# Antibody mutations against an archaeal putative zinc ribbon domain-containing protein

Target, a putative zinc ribbon domain-containing protein from Archaea: MEGNPCESCNRPMHSEKNHGGGFAGNPYCDFCTDGDGNLNSFEEIRKGMVDFAVSRDDIGTREAQEVANQHLRKMPAWRHLYEAE

Starting antibody Fv, numbered sequentially along each chain: VH: EVQLVESGGDLVKPGGSLKLSCAASGFTFKEYDMSWVRQTPDKRLEWVATIGSVKGRTYYPDTVKGRFTISRDNAKNTLYLQMSSLKSEDTAMYYCTRGDLGPTLIDLGDDYWGQGTSVTVSS VL: NIMMTQSPSSLAVSAGEKVTMNCKSSQSLFSKKFKVNFLAWYQQKPGQSPKLLIYWADDLASGVPDRFTGSGSGTDFTLTISSVQTEDLAVYYCHQYKTASQLTFGGGTKLEIK

In silico complex, binder last:
């Protein structure tokens, strides 16, 4: 595996275990999917990114939301949600 | 291919100032967190500064906070480190590094390092 | 601050032998929320800059041979080379990156080939 990026969060997926459900054909990684390899909801994914940014990067919730949105608007799985308005 | 090329290292006296540059190519520079990491003469590695890709937020260890300033110019694909009030313990090889963010903004570590530029602080 | 201690400081082996080296952190690097350890291994060959080998304690970076294995969790981590090659002569550093405001490296393990 050449580290194809997860289409939800951009994580490189270098092995089958990194793919959702352990299935190398899944365009989404195991962090972004449930135990069956199905993509979690946008709100679950975004909340995870916000929580990580708040805890690891020591930033406020508003700034964390901006960081999450800037990354997610570039993702194949989610960019349509930012263009619907 | 990803390339990071540092420059600006020099011999300076204690109390002096120096500005390092890192020219980046082969990737979309503005999308990546960038860092400086130094290697002292005893071969220890020490993180020096990080600048984020989204809001340009900066992070420093206490050892350099207030003396060093990391900055970036995304139009020029260039990372900078402005160093002031230099001390002998700042003597090191300074590396430019590219950070990589995994799922949910979890760092994977610095996946590319430049060749380094040498800074010597000596009377 | 999270201190990183590596052992041994140096070792010498013959090509083809199995090598293990250890890294210990003063605080847990495991995130229960993200189920990863924020621990990386770097390889620095003579005259070269460091190269990322392993991230999240046990994931190989792109292009790294599968003879390299990372293991461990929490505070105790191991880098294993299953059959050392002559090109593996290097200093190996562990690195913790649990928070953006504090990033620290171990002191390194120097691997020599007899």
């Amino acid at each position: 595996m050449e580290g194809n990026p997860c289409e939800s969060c951009n994580r490189p997926m270098h092995s089958e275990k990194n793919h959702g459900g352990g299935f190398a054909g899944n365009p989404y990684c195991d962090f972004c999917t449930d135990g069956d390899g199905n993509l979690n909801s946008f709100e679950e994914i975004r909340k995870g990114m916000v929580d990580f940014a708040v805890s690891r990067d020591d930033i406020g919730t508003r700034e964390a939301q901006e960081v999450a949105n800037q990354h997610l608007r570039k993702m194949p799985a989610w960019r349509h949600l930012y263009e619907a308005e | 291919e990803v390339q990071l090329v540092e420059s600006g290292g020099d011999l300076v006296k204690p109390g002096g100032s120096l500005k390092l540059s890192c020219a980046a190519s082969g990737f979309t520079f503005k999308e990546y967190d960038m860092s400086w990491v130094r290697q002292t003469p005893d071969k220890r590695l020490e993180w020096v500064a990080t600048i984020g890709s989204v809001k340009g937020r900066t992070y420093y260890p206490d050892t350099v906070k207030g003396r060093f300033t990391i900055s970036r110019d995304n139009a020029k694909n260039t990372l900078y480190l402005q160093m002031s009030s230099l001390k002998s313990e700042d003597t090191a090889m300074y590396y430019c590094t590219r950070g990589d963010l995994g799922p949910t903004l979890i760092d994977l570590g610095d996946d590319y390092w430049g060749q380094g530029t040498s800074v010597t602080v000596s009377s | 601050n999270i201190m990183m201690t590596q052992s041994p400081s140096s070792l010498a082996v013959s090509a083809g032998e199995k090598v293990t080296m250890n890294c210990k952190s003063s605080q847990s690097l495991f995130s229960k929320k993200f189920k990863v350890n924020f621990l990386a291994w770097y390889q620095q060959k003579p005259g070269q800059s460091p190269k990322l080998l392993i991230y999240w304690a046990d994931d190989l970076a792109s292009g790294v041979p599968d003879r390299f294995t990372g293991s461990g969790s929490g505070t105790d981590f191991t880098l294993t080379i299953s059959s050392v090659q002559t090109e593996d002569l290097a200093v190996y550093y562990c690195h913790q990156y649990k928070t953006a405001s504090q990033l620290t490296f171990g002191g390194g393990t120097k691997l020599e080939i007899k």

All structures and effects here come from comparing computed models, and none has been measured.

## Round 1

The mutations are heavy-chain p.Leu105Phe/light-chain p.Leu103Ile. Leu105, in CDR-H3, rests against target Met49 and His71, while Leu103, in CDR-L3, only grazes target Arg56.

Following this pair, the complex shows essentially unchanged predicted binding, so the starting design remains the reference. Phe105 reaches a largely hydrophobic target patch including Cys9, Phe31, Met49 and Phe52, and Ile103 has no lasting contact. Heavy-chain Ile106 loses target Phe52, so the ring may simply redistribute the packing.

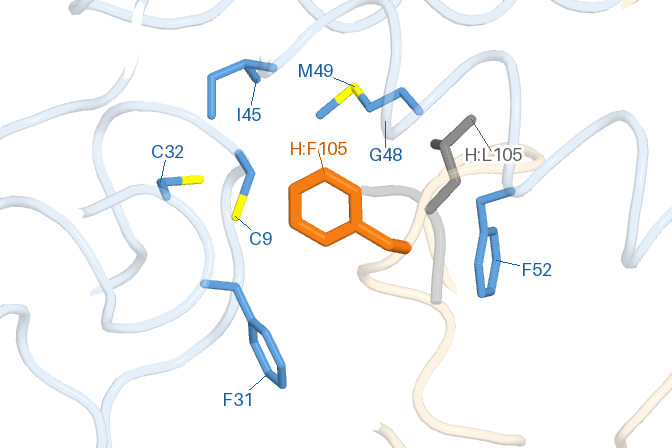
Heavy-chain p.Leu105Phe near target Phe31, Met49 and Phe52, with the old side chain gray, the new one orange and target residues blue. Only one of the repeated predictions is pictured each time, with dashes for its possible hydrogen bonds; a bond that most other predictions lack is treated as absent in the text.

## Round 2

Next comes heavy-chain p.Leu108Phe/light-chain p.Phe38His. Leu108, in CDR-H3, lies against target Pro12, and Phe38, in CDR-L1, against target Phe52.

With these mutations, the antibody is predicted to hold the target less firmly, and both are dropped. The model cannot place the variant reliably. Crowding by the added phenylalanine or the polarity of histidine could be responsible.

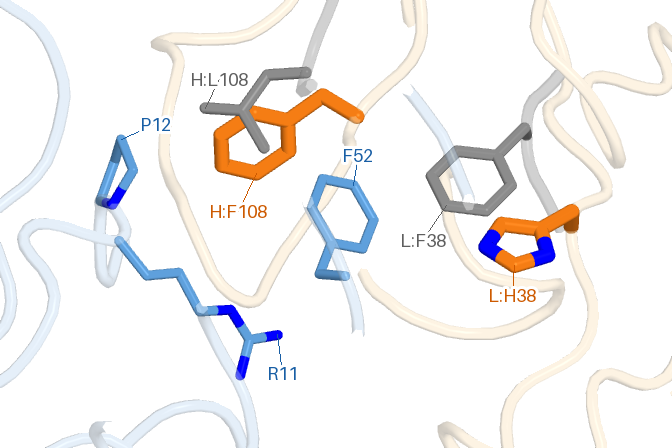
Heavy-chain p.Leu108Phe/light-chain p.Phe38His with target Arg11, Pro12 and Phe52.

## Round 3

Heavy-chain p.Gly102Leu/p.Leu105Ser changes CDR-H3 twice. Gly102 just brushes target Cys9, and Leu105 contacts target Met49 and His71.

The predicted call is enhanced binding, and this becomes the reference. Leu102 leans on target Arg56, and the Ser105 backbone hydrogen-bonds to target His71. The pose shifts: heavy-chain Asp107 gives up its salt bridge to target Arg56, while heavy-chain Ser53 gains a hydrogen bond to target Gln70. Moving bulk along the loop may seat it better, though neither mutation can be credited alone.

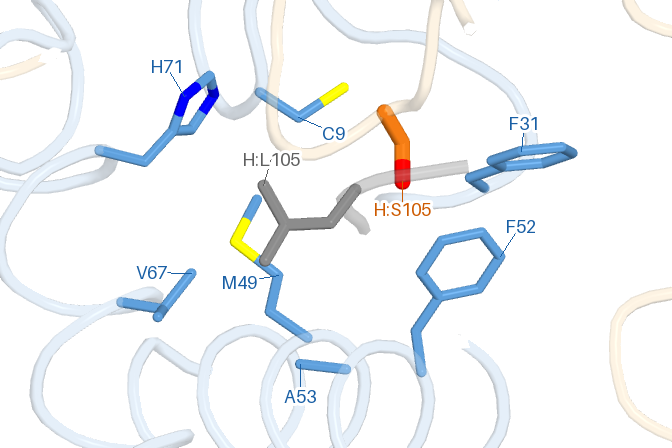
Heavy-chain p.Leu105Ser with target Met49, Phe52 and His71.

## Round 4

Heavy-chain p.Leu101Ser alters a CDR-H3 residue that has no persistent contact with the target.

Following the mutation, the complex shows impaired predicted binding, and Leu101 stays. No dependable pose emerges, and lost target contacts cannot explain the result. The leucine may support the loop's shape from within the antibody.

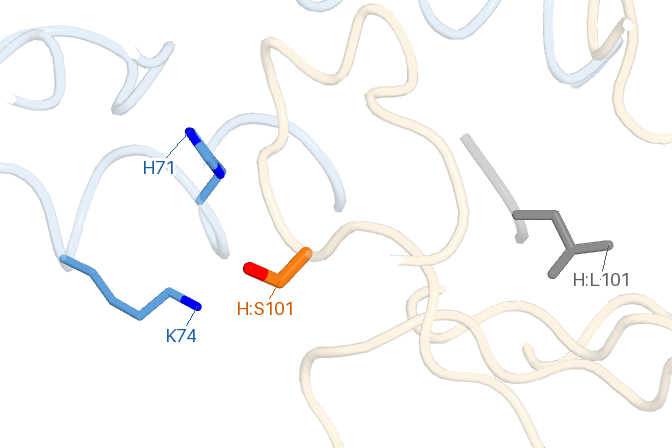
Heavy-chain p.Leu101Ser, laid onto the reference pose, near target His71 and Lys74.

## Round 5

In heavy-chain p.Thr104Ile/light-chain p.Ser31Tyr, both original residues are small and polar. Thr104, in CDR-H3, skims target Arg56, and Ser31, in CDR-L1, has no stable partner.

With both in place, the modelled antibody holds the target more firmly, giving a new reference. Ile104 nestles against target Met49 and His71, with a backbone hydrogen bond to the latter. Tyr31 meets target Phe52, and light-chain Phe34 trades target Asp51 for Phe31. Together, the larger side chains probably bury more of the target's hydrophobic surface.

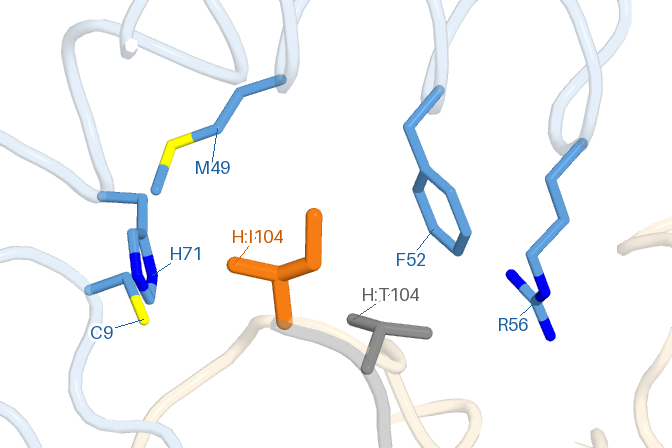
Heavy-chain p.Thr104Ile with target Met49, Phe52 and His71.

## Round 6

Heavy-chain p.Arg57Tyr/p.Tyr59Arg swaps two CDR-H2 side chains. Arg57 lies along target Ile59 and forms a salt bridge with target Glu63, while Tyr59 hydrogen-bonds to the backbone of target Asp57.

The swap is predicted to reduce binding and is discarded. The pose shifts, with Tyr57 merely resting on target Glu63 and Arg59 hardly reaching target Asp57. Both polar links disappear, suggesting that this acidic patch needs the positive charge and the hydroxyl in particular places.

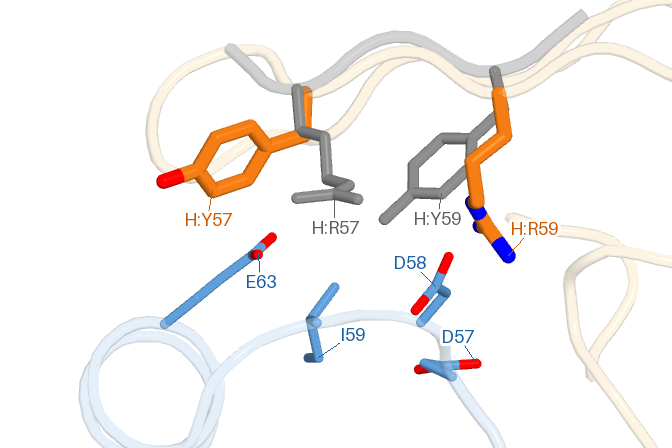
Heavy-chain p.Arg57Tyr/p.Tyr59Arg with target Asp57, Ile59 and Glu63.

## Round 7

Light-chain p.Tyr31Asn/p.Phe34Tyr changes two CDR-L1 aromatics. Tyr31 touches target Phe52, and Phe34 touches target Phe31 and Phe52.

Following these mutations, computed binding is impaired, so the reference stands. Tyr34 keeps both aromatic partners and hydrogen-bonds to the backbone of target Gly48. However, Asn31 finds no lasting contact, and light-chain Trp56 also loses target Phe52. Thinner coverage of that ring is a plausible cause.

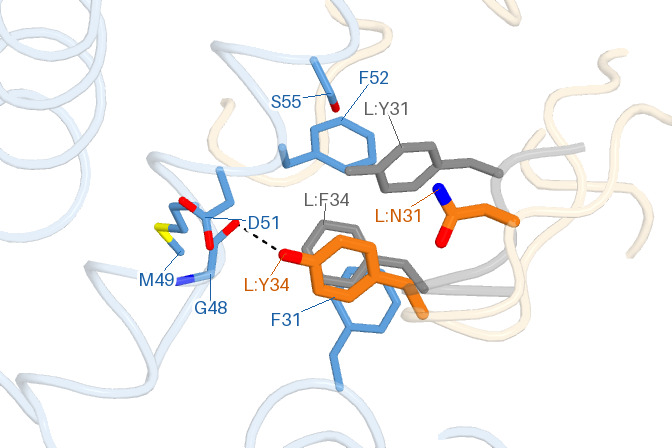
Light-chain p.Tyr31Asn/p.Phe34Tyr with target Phe31, Gly48 and Phe52.

## Round 8

Light-chain p.Val36Ile lengthens a CDR-L1 side chain that makes no consistent target contact in the reference.

With isoleucine, the antibody is expected to hold the target about as firmly, and Val36 stays. Ile36 does reach target Phe31, but the extra methylene presumably buries too little to matter.

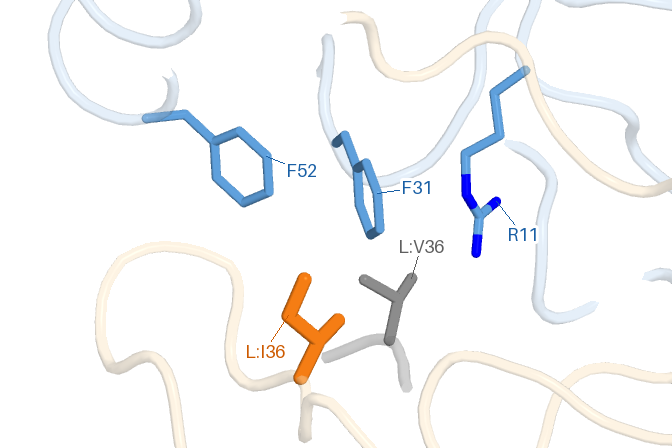
Light-chain p.Val36Ile with target Arg11, Phe31 and Phe52.

## Round 9

Light-chain p.Phe34Tyr now appears alone, at the ring that contacts target Phe31 and Phe52.

Here the prediction is enhanced binding, and Tyr34 enters the reference. Its partners are the same, so the contacts do not explain the gain. The hydroxyl may suit the patch's polar rim, although the hydrogen bond to target Gly48 does not recur. Since round 7 began from the same reference, its loss now points to light-chain p.Tyr31Asn.

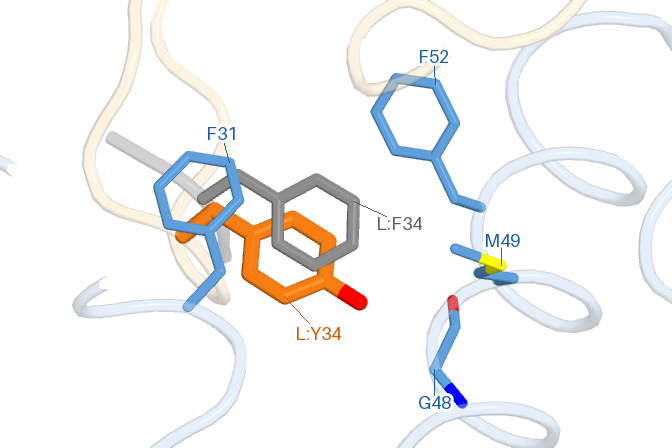
Light-chain p.Phe34Tyr with target Phe31, Gly48, Met49 and Phe52.

## Round 10

Light-chain p.Val36Ile returns in the Tyr34 background, where Val36 already touches target Phe31.

Following the mutation, predicted binding is about unchanged, and valine is retained. Ile36 makes the same contact, while heavy-chain Pro103 slips away from target Phe52. Either branched side chain appears adequate here.

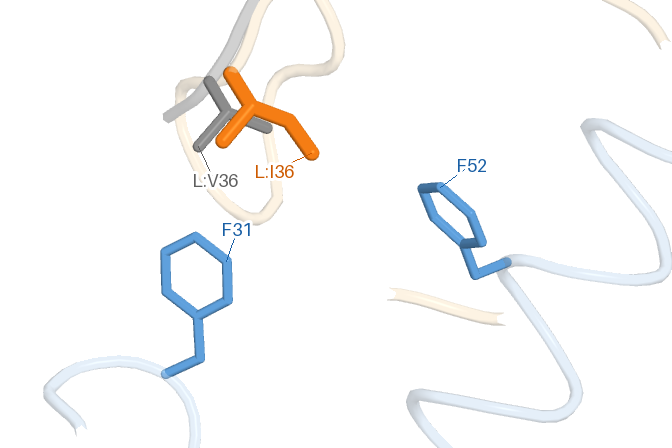
Light-chain p.Val36Ile with target Phe31 and Phe52.

## Round 11

This round tries heavy-chain p.Glu31Asp/p.Ile106Pro. Glu31, in CDR-H1, forms a salt bridge with target Lys74, and the backbone of Ile106, in CDR-H3, hydrogen-bonds to target Asn10.

With this pair, the modelled antibody holds on about as firmly, and neither is carried forward. Asp31 preserves the salt bridge despite its shorter reach, while Pro106 only brushes target Asn10. The lost hydrogen bond seems dispensable, unless the two effects offset each other.

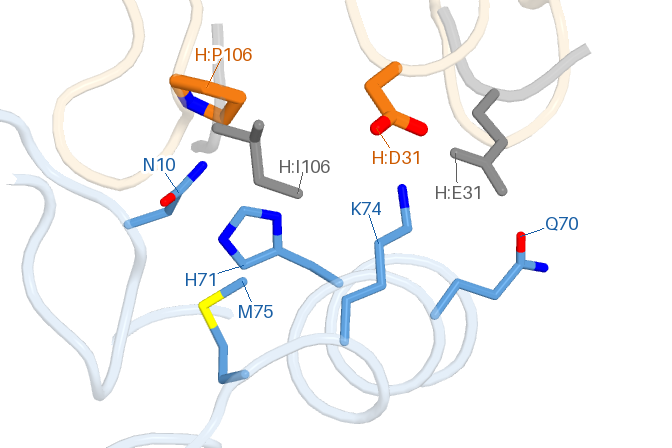
Heavy-chain p.Glu31Asp/p.Ile106Pro with target Asn10 and Lys74.

## Round 12

Light-chain p.Tyr31Trp enlarges the CDR-L1 ring that sits against target Phe52.

The predicted call is sharply reduced binding, so Tyr31 stays. Trp31 still touches target Phe52, but light-chain Tyr34 and Trp56 both lose it, and light-chain Phe38 loses target Arg56. New heavy-chain contacts with target Glu66 and Gln70 do not compensate. The indole probably crowds out its neighbors. Taken with round 7, this suggests that asparagine covers too little here and tryptophan takes too much room.

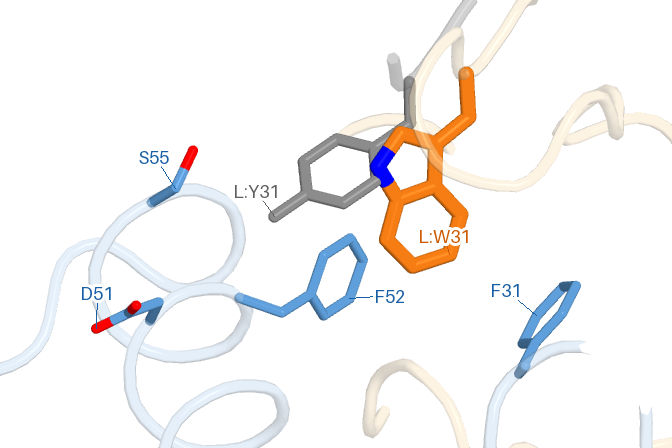
Light-chain p.Tyr31Trp with target Phe31, Asp51, Phe52 and Ser55.

## Round 13

The pair here is heavy-chain p.Pro103Ala/light-chain p.Tyr34Lys. Pro103, in CDR-H3, presses against target Phe52 and Arg56, and Tyr34 against target Phe31 and Phe52.

Following these changes, the complex shows impaired predicted binding, and the reference is kept. Ala103 makes only glancing contacts. Lys34 lies along target Phe31 and hydrogen-bonds to its backbone, but misses target Phe52. Both mutations strip packing from Phe52, a likely cost that a salt bridge gained between light-chain Lys33 and target Asp51 does not offset.

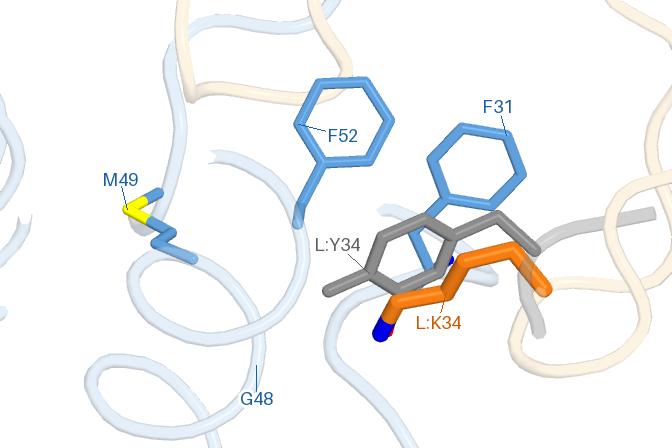
Light-chain p.Tyr34Lys with target Phe31, Gly48, Met49 and Phe52.

## Round 14

Heavy-chain p.Ile104Leu/light-chain p.Phe38Tyr makes two conservative substitutions. Ile104 now contacts target Phe31 and Met49, and Phe38 contacts target Phe52 and Arg56.

With them, the antibody is predicted to hold the target less firmly, and both are set aside. Leu104 keeps its partners, but Tyr38 loses target Arg56, and light-chain framework Tyr55 loses its hydrogen bond to target His14. Either the altered branching or the added hydroxyl could disturb a close fit.

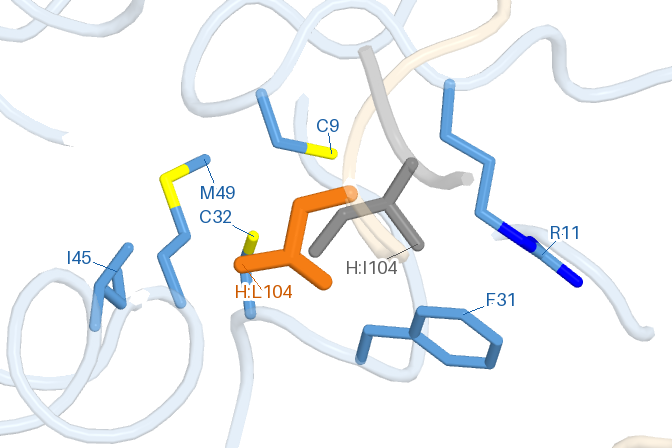
Heavy-chain p.Ile104Leu with target Cys9, Phe31 and Met49.

## Round 15

Heavy-chain p.Leu102Val shortens a CDR-H3 side chain that currently rests on target Val67 and His71.

Computed binding comes out about the same, and Leu102 remains. Val102 has no sustained target contact, while heavy-chain Asp100 gains a salt bridge to target Arg56. That bridge may compensate, or the leucine's packing may contribute little.

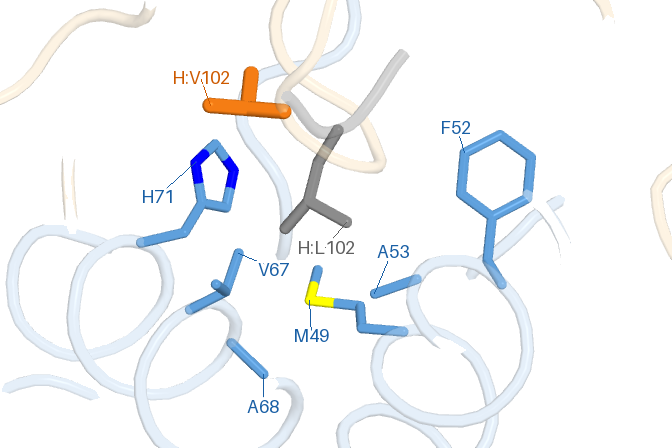
Heavy-chain p.Leu102Val with target Phe52, Val67 and His71.

## Round 16

Light-chain p.Thr99Lys replaces a CDR-L3 residue that only just reaches target Arg56.

Following the mutation, the complex shows improved predicted binding, and this becomes the reference. Lys99 forms a salt bridge with target Asp58 and hydrogen-bonds to the backbone of target Ser55. Light-chain Ser101 also gains a hydrogen bond to that aspartate. The long, positive side chain apparently reaches an acidic site that threonine could not.

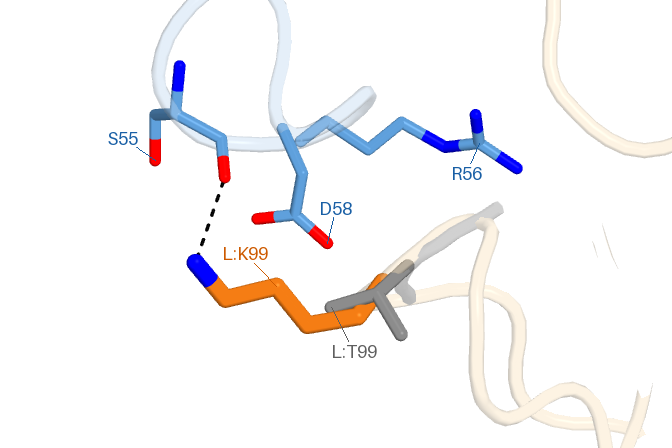
Light-chain p.Thr99Lys with target Ser55, Arg56 and Asp58.

## The resulting design

The best design is that of round 16, carrying heavy-chain p.Gly102Leu/p.Thr104Ile/p.Leu105Ser and light-chain p.Ser31Tyr/p.Phe34Tyr/p.Thr99Lys. It is predicted to bind far better than the starting antibody, with moderate confidence in the modelled interface.

Its sequence is: VH: EVQLVESGGDLVKPGGSLKLSCAASGFTFKEYDMSWVRQTPDKRLEWVATIGSVKGRTYYPDTVKGRFTISRDNAKNTLYLQMSSLKSEDTAMYYCTRGDLLPISIDLGDDYWGQGTSVTVSS VL: NIMMTQSPSSLAVSAGEKVTMNCKSSQSLFYKKYKVNFLAWYQQKPGQSPKLLIYWADDLASGVPDRFTGSGSGTDFTLTISSVQTEDLAVYYCHQYKKASQLTFGGGTKLEIK

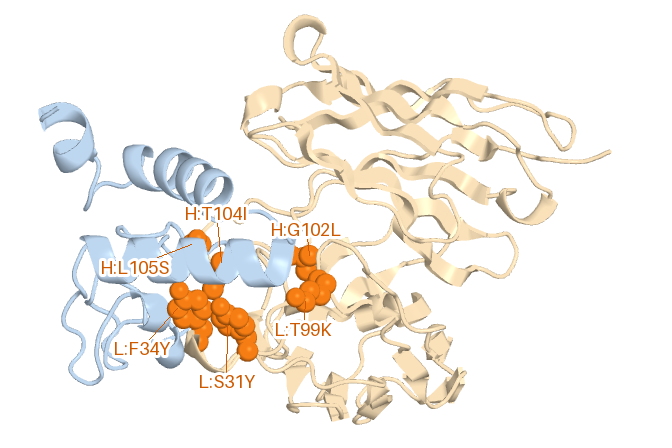
The whole final complex, target pale blue and antibody pale orange, with side chains that differ from the start as orange spheres.

## What this target wants from a binder

The predictions favor a close-fitting hydrophobic cluster around target Phe31 and Phe52. It draws on heavy-chain Ile104 and on light-chain Tyr31, Tyr34, Phe38 and Trp56, with valine or isoleucine at light-chain 36. Tyrosine is the preferred residue among those tried at light-chain 31 and 34.

Around that core, the models favor complementary charges. Light-chain Lys99 meets target Asp58, and heavy-chain Lys55 and Arg57 meet target Glu66 and Glu63. Light-chain Asp58 and Asp59 face the basic patch of target Arg11 and Lys17, and an acid at heavy-chain 31 faces target Lys74. Hydrogen bonds from heavy-chain Tyr59 and the CDR-L3 backbone secure target Asp57 and Arg56. Of these polar contacts, only those of Lys99 are tested by a single mutation.

The predictions argue against tryptophan or asparagine at light-chain 31, serine at heavy-chain 101, and swapping heavy-chain Arg57 and Tyr59. Changing light-chain Phe38, or putting lysine at light-chain 34, also fares poorly, though only paired mutations test these. Above all, the models favor new contacts that leave the packing around target Phe52 intact.